# Reading an antibody interface with riboflavin synthase

The target is riboflavin synthase: MKRIGIADTTFARVDMARAAVSTIKKEASVQIVRYTVPGIKDLPVAAKRLLEEDDCDIVIALGMPGPADKDKMCAHEASSGLIMAQLMTNKHILEVFVHEDEAKDEKTLAWLAEKRTAEHALNALSLVFHPQTLTRLAGTGQRQGYEDAGPIEGGSAGYPGH

The starting antibody Fv, numbered sequentially along each chain: VH: EVQLVQSGAEVKKPGSSVKVSCKASGYTGPYFAIHWVRQAPGQGLEWIGEIQTGNGETNYNQKFKDRATLTVDKSTSTAYMELSSLRSEDTAVYYCARMVAFSADEDADYIWGQGTLVTVSS VL: DIQMTQSPSSVSASVGDRVTITCKASQGIKNDLAWYQQKPGKSPKLLIYATGNRQSGVPSRFSDSGSGTDFTLTISSLQPEDFATYFCQQLYSDTLTFGGGTKVEIK

Co-folded model of the target and the binder:
């Protein structure tokens, strides 16, 4: 049975892990292993432990960084650590960070956090079960928590083709 | 909420085949596995195999690999287990099941069909 | 395949007794073990998964322990409704296997 790790934080103001679990439950038969840490800088170790000690096939790392410039710097540091953990384990970690200033009010922020998490949970399942789904979507401008940008298509003289 | 409803009891002769159906009500995503498990009278549970509903990929218990065939019809949300070359030892209740397991203070999503009695007698 | 050796095969007990059931895996399965209760004519009912993850509605008198190869299910004070057959199952490998079962009978 495939194993999906979920690393989340107590700092986040939305239970993003529930959104991931709810989505995965609807779509797949898997084991889910959850590991909650205090903050986003703890996520790289949590993800690495899920991949190495819990034999997870993939990890979804969930965070809600604060709106200040220092919070964005901390998110960058956490993202760098998650990239390192991926390279050290040769497995994917899907980072889902929703910054508190990405929405104007708390209801919209909660909706965005839940929607982006759900869409990345689907990406995690595609990576594990059917990566050809992602290949078929290559070049279509997929977005998570936003409307898809669509493909860039030529319609005028000089369109380069491929 | 997903429920699994199985076909009715069957009586078969040795050497014949049986095909048990398992219909899922509600939404089942493309990566669900339907497991098949049997239980002979007074005996334990025995895993037959699983099928992924979205891509049709199967994984069989080696004991059954030559006789069991698992299929899915996505359009009707129905999984099938066919067992060929039936013997009296194949008399059992056959279950389909759906297993989603969690380690984080949430209920596992373990759903079992009601079972289908298959009797093999001469 | 990972063999699950369950013992005892049966136990006679009285209401109020403590009952312990063991499962031993032929190789390490971490904590990927499930415990089921089954009553005659019924589908198996999941009690506990992955050590300590008791399902909603399962009484607290049911507990489990173990990791790796050695696992136990404990019923701390047996009740009339607990007379049933109990199974362990591993979900660690791609081939799922069950213990042989333990029938808990009234003495």
């Amino acid at each position: 049975m495939k194993r999906i790790g979920i690393a989340d934080t107590t700092f986040a103001r939305v239970d993003m892990a529930r959104a991931a679990v709810s989505t995965i439950k609807k779509e797949a038969s898997v084991q889910i292993v959850r590991y909650t840490v205090p903050g986003i800088k703890d996520l790289p170790v949590a993800a690495k432990r899920l991949l190495e000690e819990d034999d997870c096939d993939i990890v979804i790392a969930l965070g809600m960084p604060g709106p200040a410039d220092k919070d964005k710097m901390c998110a960058h540091e956490a993202s760098s650590g998650l990239i390192m953990a991926q390279l050290m384990t040769n497995k994917h970690i899907l980072e889902v960070f929703v910054h508190e200033d990405e929405a104007k009010d708390e209801k919209t922020l909660a909706w965005l956090a839940e929607k982006r998490t759900a869409e990345h949970a689907l990406n995690a399942l595609s990576l594990v079960f059917h990566p050809q789904t992602l290949t078929r979507l290559a070049g279509t401008g997929q977005r998570q928590g936003y409307e898809d940008a669509g493909p860039i298509e030529g319609g005028s003289a000089g369109y380069p083709g491929h | 909420e997903v429920q699994l409803v199985q076909s009715g009891a069957e009586v078969k002769k040795p050497g014949s085949s049986v095909k048990v159906s398992c219909k899922a009500s509600g939404y089942t995503g493309p990566y669900f596995a339907i497991h098949w498990v049997r239980q002979a009278p007074g005996q334990g549970l025995e895993w037959i195999g699983e099928i992924q509903t979205g891509n049709g990929e199967t994984n069989y218990n080696q004991k059954f690999k030559d006789r069991a065939t698992l299929t899915v019809d996505k359009s009707t949300s129905t999984a099938y287990m066919e067992l060929s070359s039936l013997r009296s030892e194949d008399t059992a209740v056959y279950y389909c099941a759906r297993m989603v397991a969690f380690s984080a203070d949430e209920d596992a999503d373990y759903i079992w069909g009601q079972g289908t009695l298959v009797t093999v007698s001469s | 395949d990972i063999q699950m050796t369950q013992s005892p095969s049966s136990v006679s007990a009285s209401v109020g007794d403590r009952v312990t059931i063991t499962c031993k895996a032929s190789q390490g399965i971490k904590n990927d073990l499930a415990w089921y209760q089954q009553k005659p004519g019924k589908s198996p009912k999941l009690l506990i998964y992955a050590t300590g993850n008791r399902q909603s509605g399962v009484p607290s008198r049911f507990s489990d322990s173990g990791s790796g190869t050695d696992f136990t299910l404990t019923i701390s004070s047996l009740q009339p409704e607990d007379f049933a057959t109990y199974f362990c199952q591993q979900l660690y490998s791609d081939t799922l296997t069950f213990g042989g079962g333990t029938k808990v009978e009234i003495k």

Every structure and outcome here is a computer prediction, and none has been measured.

## CDR-L3 and the acidic patch

Do VH V100S and VL Y92R together help or hurt? They help predicted binding, and both are carried forward. VL Y92 only grazes the target's D55, whereas arginine forms a salt bridge with it, lies against D54 and hydrogen-bonds to the E53 backbone. A positive charge suits this acidic patch, even with the target's R3 nearby. Meanwhile, VH position 100 trades packing on target S29 for a hydrogen bond to the V30 backbone. Either change could account for the gain.

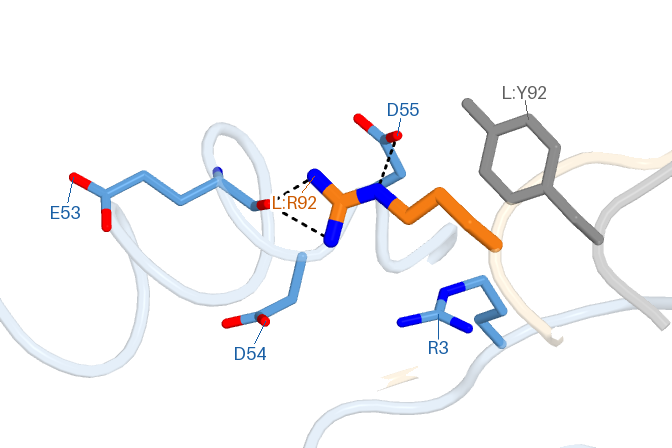
VL Y92R, with the old side chain in gray, the new one in orange, and target R3, E53, D54 and D55 in blue. The close-ups each come from a single predicted structure, whose polar contacts are dashed; a bond that most other predictions lack is treated as absent in the text.

## CDR-H1 and the surface around target A28

Should VH Y31L go into an affinity-maturation round? No; it is predicted to undermine binding severely. The tyrosine rests against target A28, L125, F129 and H130 while its backbone pairs with E27 and S29. The mutant cannot be placed reliably on the target, so we can only infer that leucine is a poor substitute for the broad ring.

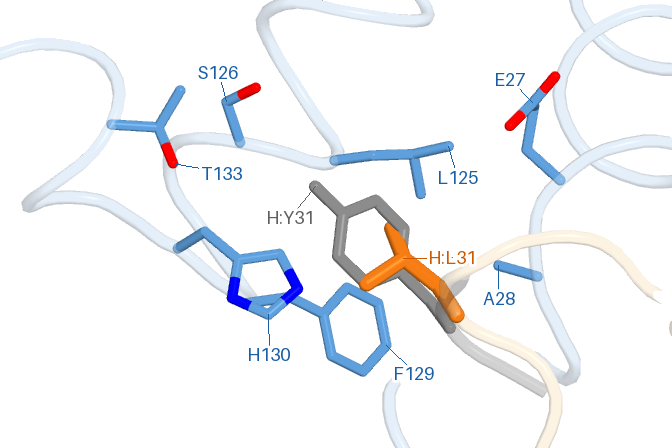
VH Y31L beside target E27, A28, L125, F129 and H130.

True or false: a mutant with VH G29E and VH Y31F would outperform the best design so far? False; it is predicted to fall far short. Again there is no trustworthy structure. Glutamate replaces a flexible glycine that skims target K26 and E27, and might be repelled by E27. Phenylalanine keeps the ring but drops the hydroxyl. We cannot apportion the blame.

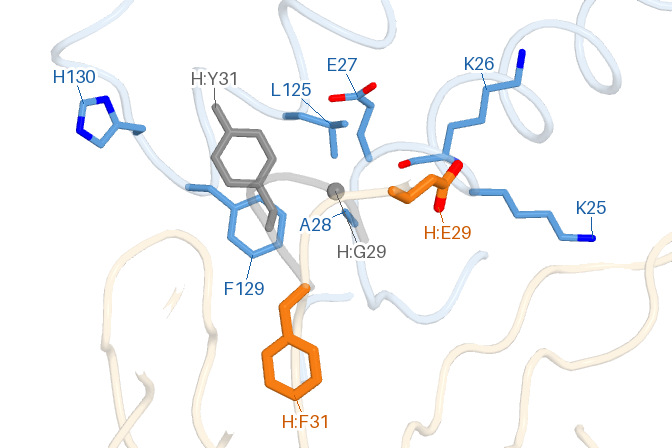
VH Y31F and VH G29E, laid onto the earlier design's pose, near target K26, E27, A28, L125 and F129.

What is the net effect of VH F32M? None on predicted binding, so it is set aside. Methionine covers target K26, E27 and A28 just as phenylalanine does, suggesting that this spot needs no aromatic ring. Nearby, the VH M99 backbone gains a hydrogen bond to target S29, while VH S100 and VH A101 lose theirs to V30.

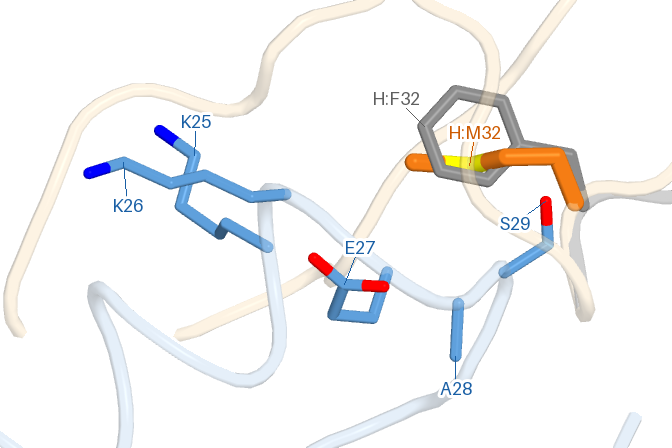
VH F32M against the target stretch from K25 to S29.

How does affinity respond to VH Y31H with VH E50Y? Predicted affinity decreases. Histidine retains the tyrosine's backbone bonds and packing partners, though its smaller, more polar ring may fit them less well. At VH position 50, a hydrogen bond to the backbone of target M1 dwindles to a glancing contact. This pair alone cannot tell us which difference matters.

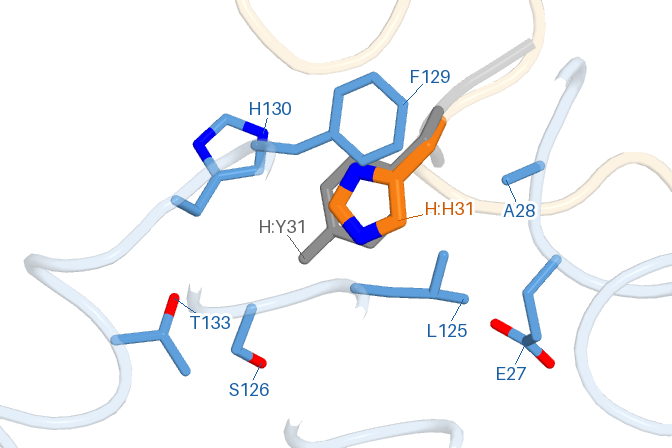
VH Y31H among target E27, A28, L125, F129 and H130.

## Across the heavy-chain loops

Do VH S100G and VH F102G help or hurt? Neither, in the prediction, and they are not kept. VH S100 gives up its hydrogen bond to target V30, and the packing of VH F102 on V21, K25 and I32 all but disappears. New contacts may compensate: VH A101 settles against I32, and the VH D107 backbone bonds to K25.

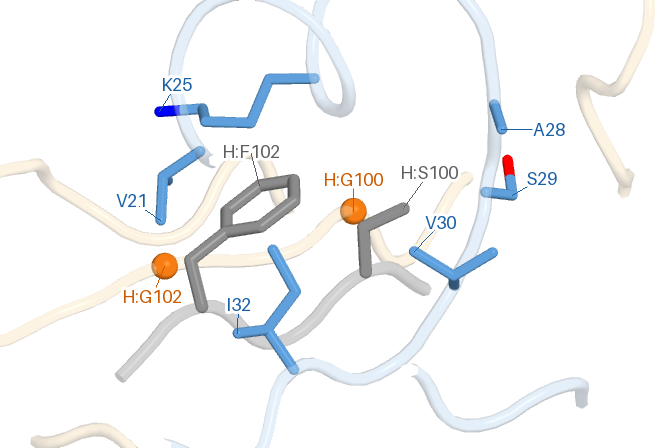
VH F102G and VH S100G near target V21, K25, V30 and I32.

Do VH F32M and VH G54V belong in an affinity-maturation round? Yes; they are predicted to boost binding, and both join the best design so far. Methionine stays on target E27 and A28, though it leaves K26. Valine reaches target H130, where glycine had no lasting contact, and VH Y31 exchanges packing on H130 for E27. Since VH F32M alone was neutral, the added nonpolar surface of valine probably drives the gain, perhaps in concert with methionine.

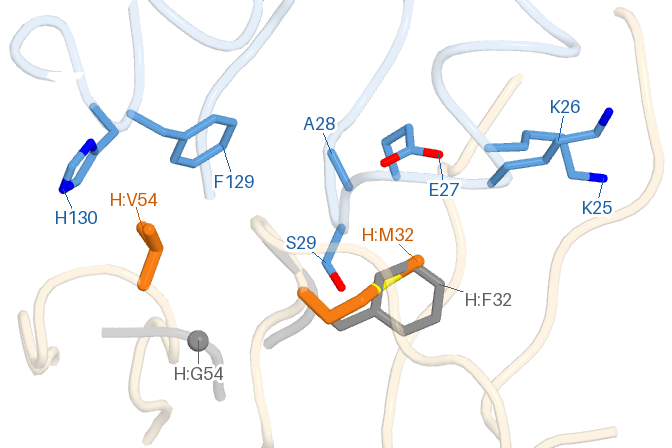
VH F32M and VH G54V with target E27, A28, F129 and H130.

True or false: VH E50V would beat the best design so far? False; it is expected to bind less well. The glutamate only brushes target M1 in this design, and valine makes no stable contact, so the local change explains little. The cost may be indirect, since VH E106 loses a salt bridge to target R18 and VL Y49 a hydrogen bond to Q31.

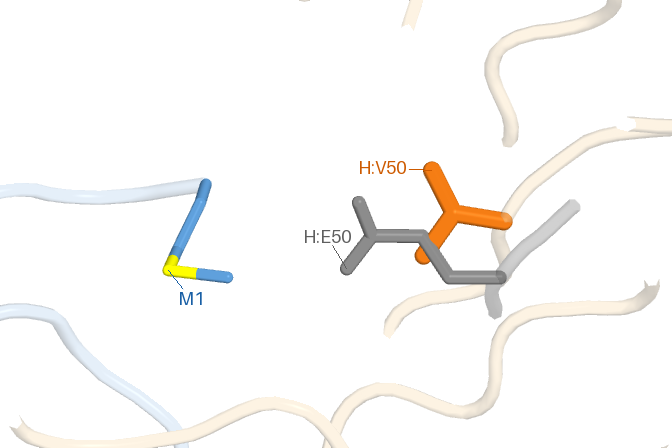
VH E50V near target M1.

What is the net result of VH A33N with VH N55W? A loss in predicted binding. VH position 33 keeps its backbone hydrogen bond to target S29. Tryptophan leans on target H130 but forfeits the bond from VH N55 to the F129 backbone, and VH Q52 also comes off F129. A looser hold on F129 is a plausible cause, although the larger side chain at VH position 33 may contribute.

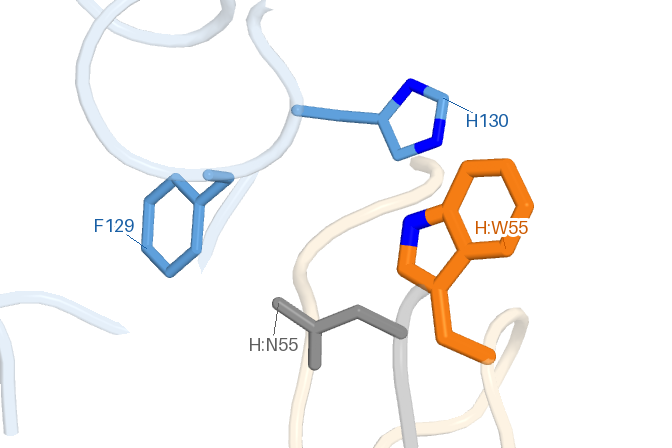
VH N55W beside target F129 and H130.

What does VH D105E do to affinity? It lowers it in the model. Aspartate forms a salt bridge with target R34, whereas glutamate finds no steady partner, and VH M32 slips off E27 and A28. The charge is unchanged, so the extra methylene seems to fit poorly in this arrangement of the loop.

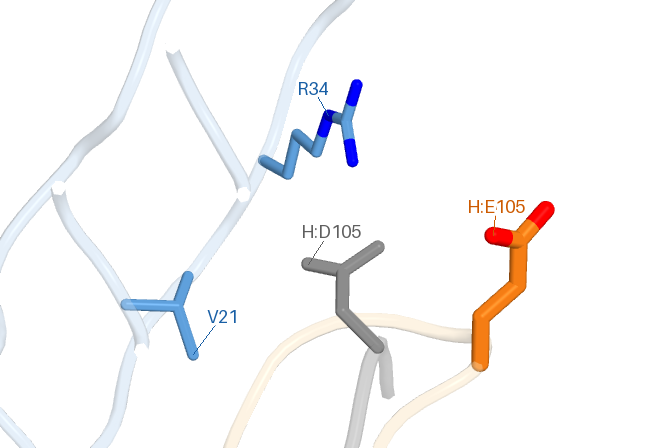
VH D105E with target V21 and R34.

Does VH Y31H on its own help or hurt? It hurts predicted binding badly. In the best design so far, the tyrosine also hydrogen-bonds to target S126. Histidine preserves the backbone pairing and much of the packing, and even bonds to H130, but it loses the S126 bond and the packing on E27. The reach of the full phenol side chain appears to matter.

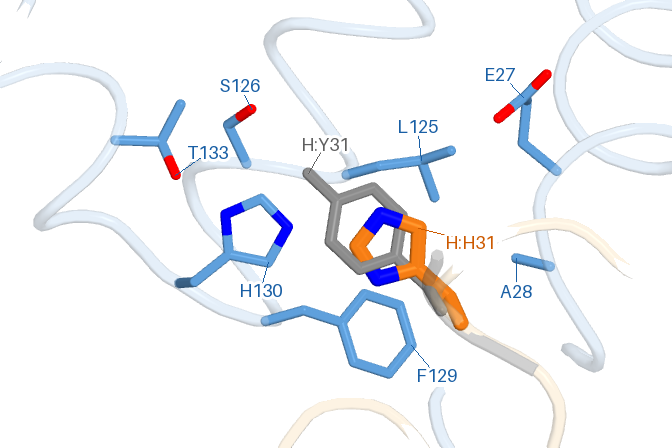
VH Y31H facing target E27, L125, S126, F129 and H130.

Should VH Y31L enter a maturation round in this newer background? No; modelled binding is far weaker. Leucine loses the tyrosine's whole network and merely grazes target K26. The binder shifts position, with VH Y27 and VH P30 letting go of E27. This suggests that the tyrosine anchors the surrounding loop.

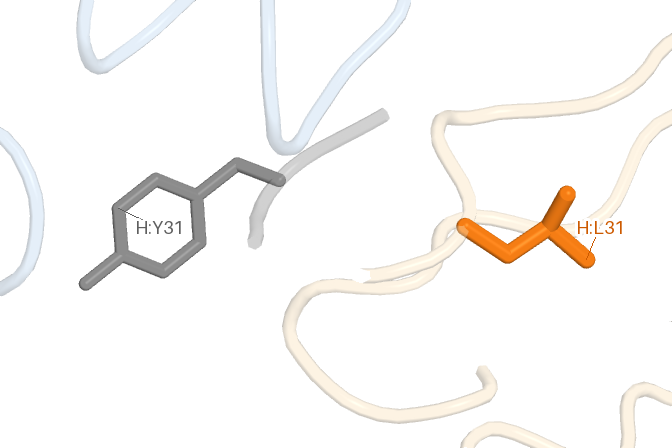
VH Y31L, with the old binder laid onto the new pose and no target residue close enough to draw.

## The target's N-terminus and the strand around I32

True or false: VH M99P would outperform the best design so far? True, by prediction, and it is carried forward. Proline keeps the backbone hydrogen bond to target S29 and gives up methionine's packing on M1. VH F102 now contacts M1, while VH D105 gains V21 and VH E106 gains S22, losing its salt bridge to R18. Proline restricts the backbone, so it may favor a CDR-H3 shape that fits the target better.

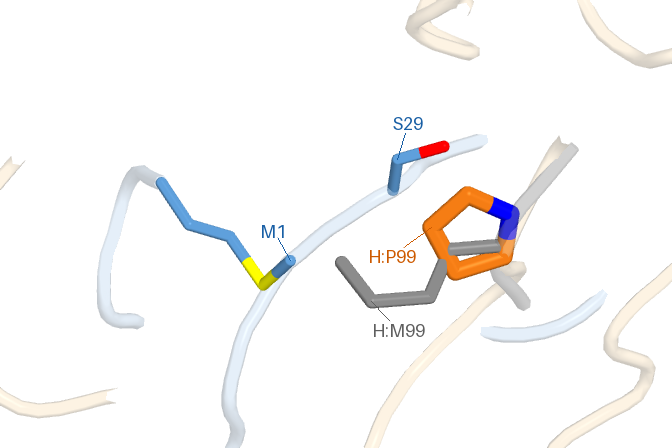
VH M99P with target M1 and S29.

What is the net effect of VH E50Y alone? There is none predicted, and glutamate stays. Both residues hydrogen-bond to the backbone of target M1, and VL D94 adds a bond there in the mutant. Set beside the valine result, this hints that the position prefers a longer side chain with a polar tip. It also casts suspicion on VH Y31H in the earlier pairing, though the background differs.

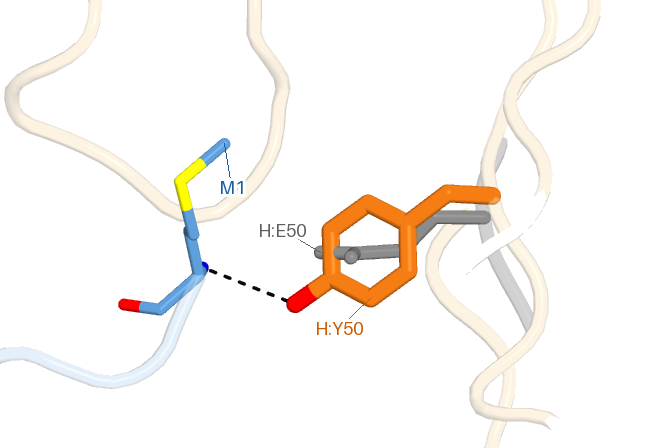
VH E50Y next to target M1.

How does VH D105E affect affinity with VH P99 in place? It has no discernible predicted effect, so aspartate remains. This time either acid lies against target V21 and forms the salt bridge with R34. Across both tests, the outcome seems to follow whether that bridge survives, which may depend on the rest of the loop.

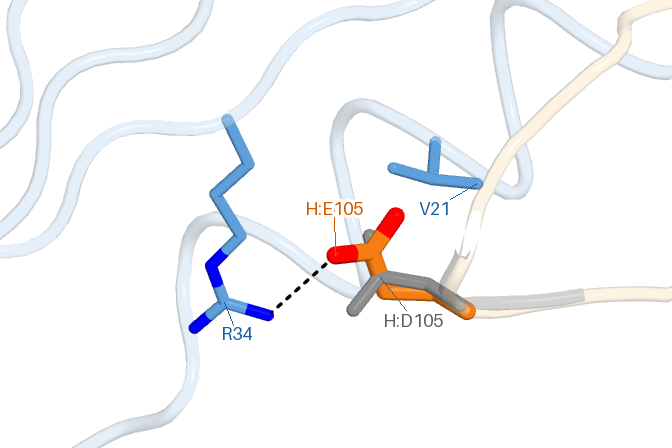
VH D105E alongside target V21 and R34.

Do VH S100V and VL L91N help or hurt? They hurt, with a large drop in predicted binding. Valine still touches target K25 but loses serine's backbone pairing with V30. VL position 91 loses its backbone hydrogen bond to Q31 next door, and VH V54 comes away from F129. Loosening adjacent points on the target may explain the drop, but neither change is tested alone.

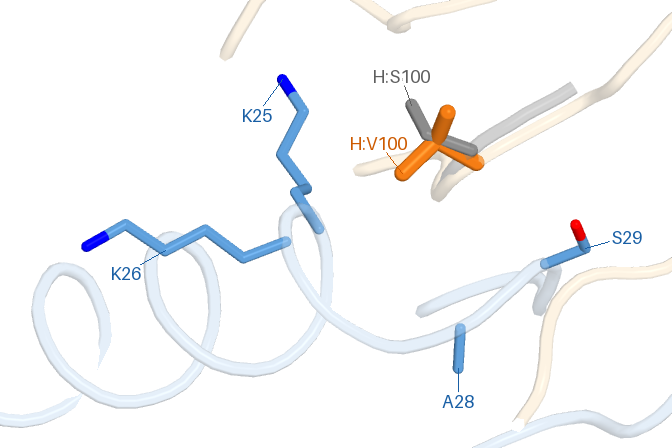
VH S100V near target K25, K26, A28 and S29.

Should VH F102L go into a maturation round? It is optional; predicted binding is unaffected, and phenylalanine is retained. Leucine packs against the same target residues, M1 and Q31, and keeps the backbone pairing with V30 and I32. Together with the earlier tie for the double glycine mutant, this suggests that the ring is dispensable.

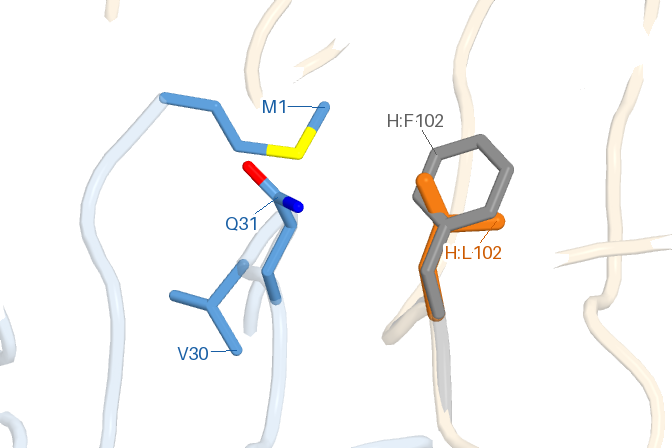
VH F102L with target M1, V30 and Q31.

## The interface as a whole

The best design overall carries VH F32M, G54V, M99P and V100S with VL Y92R, and is predicted to bind far better than the start, with a confidently modelled interface.

Its sequence is: VH: EVQLVQSGAEVKKPGSSVKVSCKASGYTGPYMAIHWVRQAPGQGLEWIGEIQTVNGETNYNQKFKDRATLTVDKSTSTAYMELSSLRSEDTAVYYCARPSAFSADEDADYIWGQGTLVTVSS VL: DIQMTQSPSSVSASVGDRVTITCKASQGIKNDLAWYQQKPGKSPKLLIYATGNRQSGVPSRFSDSGSGTDFTLTISSLQPEDFATYFCQQLRSDTLTFGGGTKVEIK

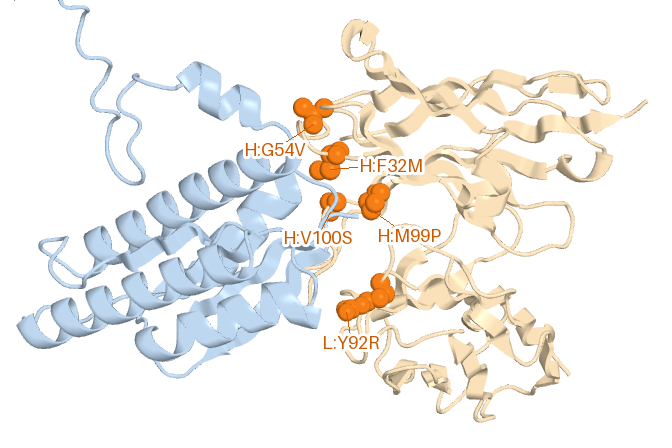
The final complex, with the target in pale blue, the binder in pale orange and the side chains that differ from the start as orange spheres.

So what does this target want from a binder? Above all, the predictions favor tyrosine at VH position 31, packed against target A28, L125 and F129, bonded to S126 and paired through its backbone with E27 and S29. Around it, they favor methionine or phenylalanine at VH position 32, valine at VH position 54 against F129 and H130, and probably asparagine at VH position 55.

In CDR-H3, they favor proline at VH position 99 and a backbone that pairs with target V30 and I32. A small residue seems preferable at VH position 100, although that evidence comes from paired changes, while VH position 102 is permissive. Complementary charges complete the modelled interface: VH D105 meets target R34, VH E106 and VH D109 meet K25, and VL K30 and VL R92 face the acidic patch from E53 to D55.

The predictions argue against replacing VH Y31, putting valine at VH position 50, pairing VH A33N with VH N55W, or pairing VH S100V with VL L91N. Even a conservative change at VH position 105 appears safe only where the salt bridge to target R34 holds.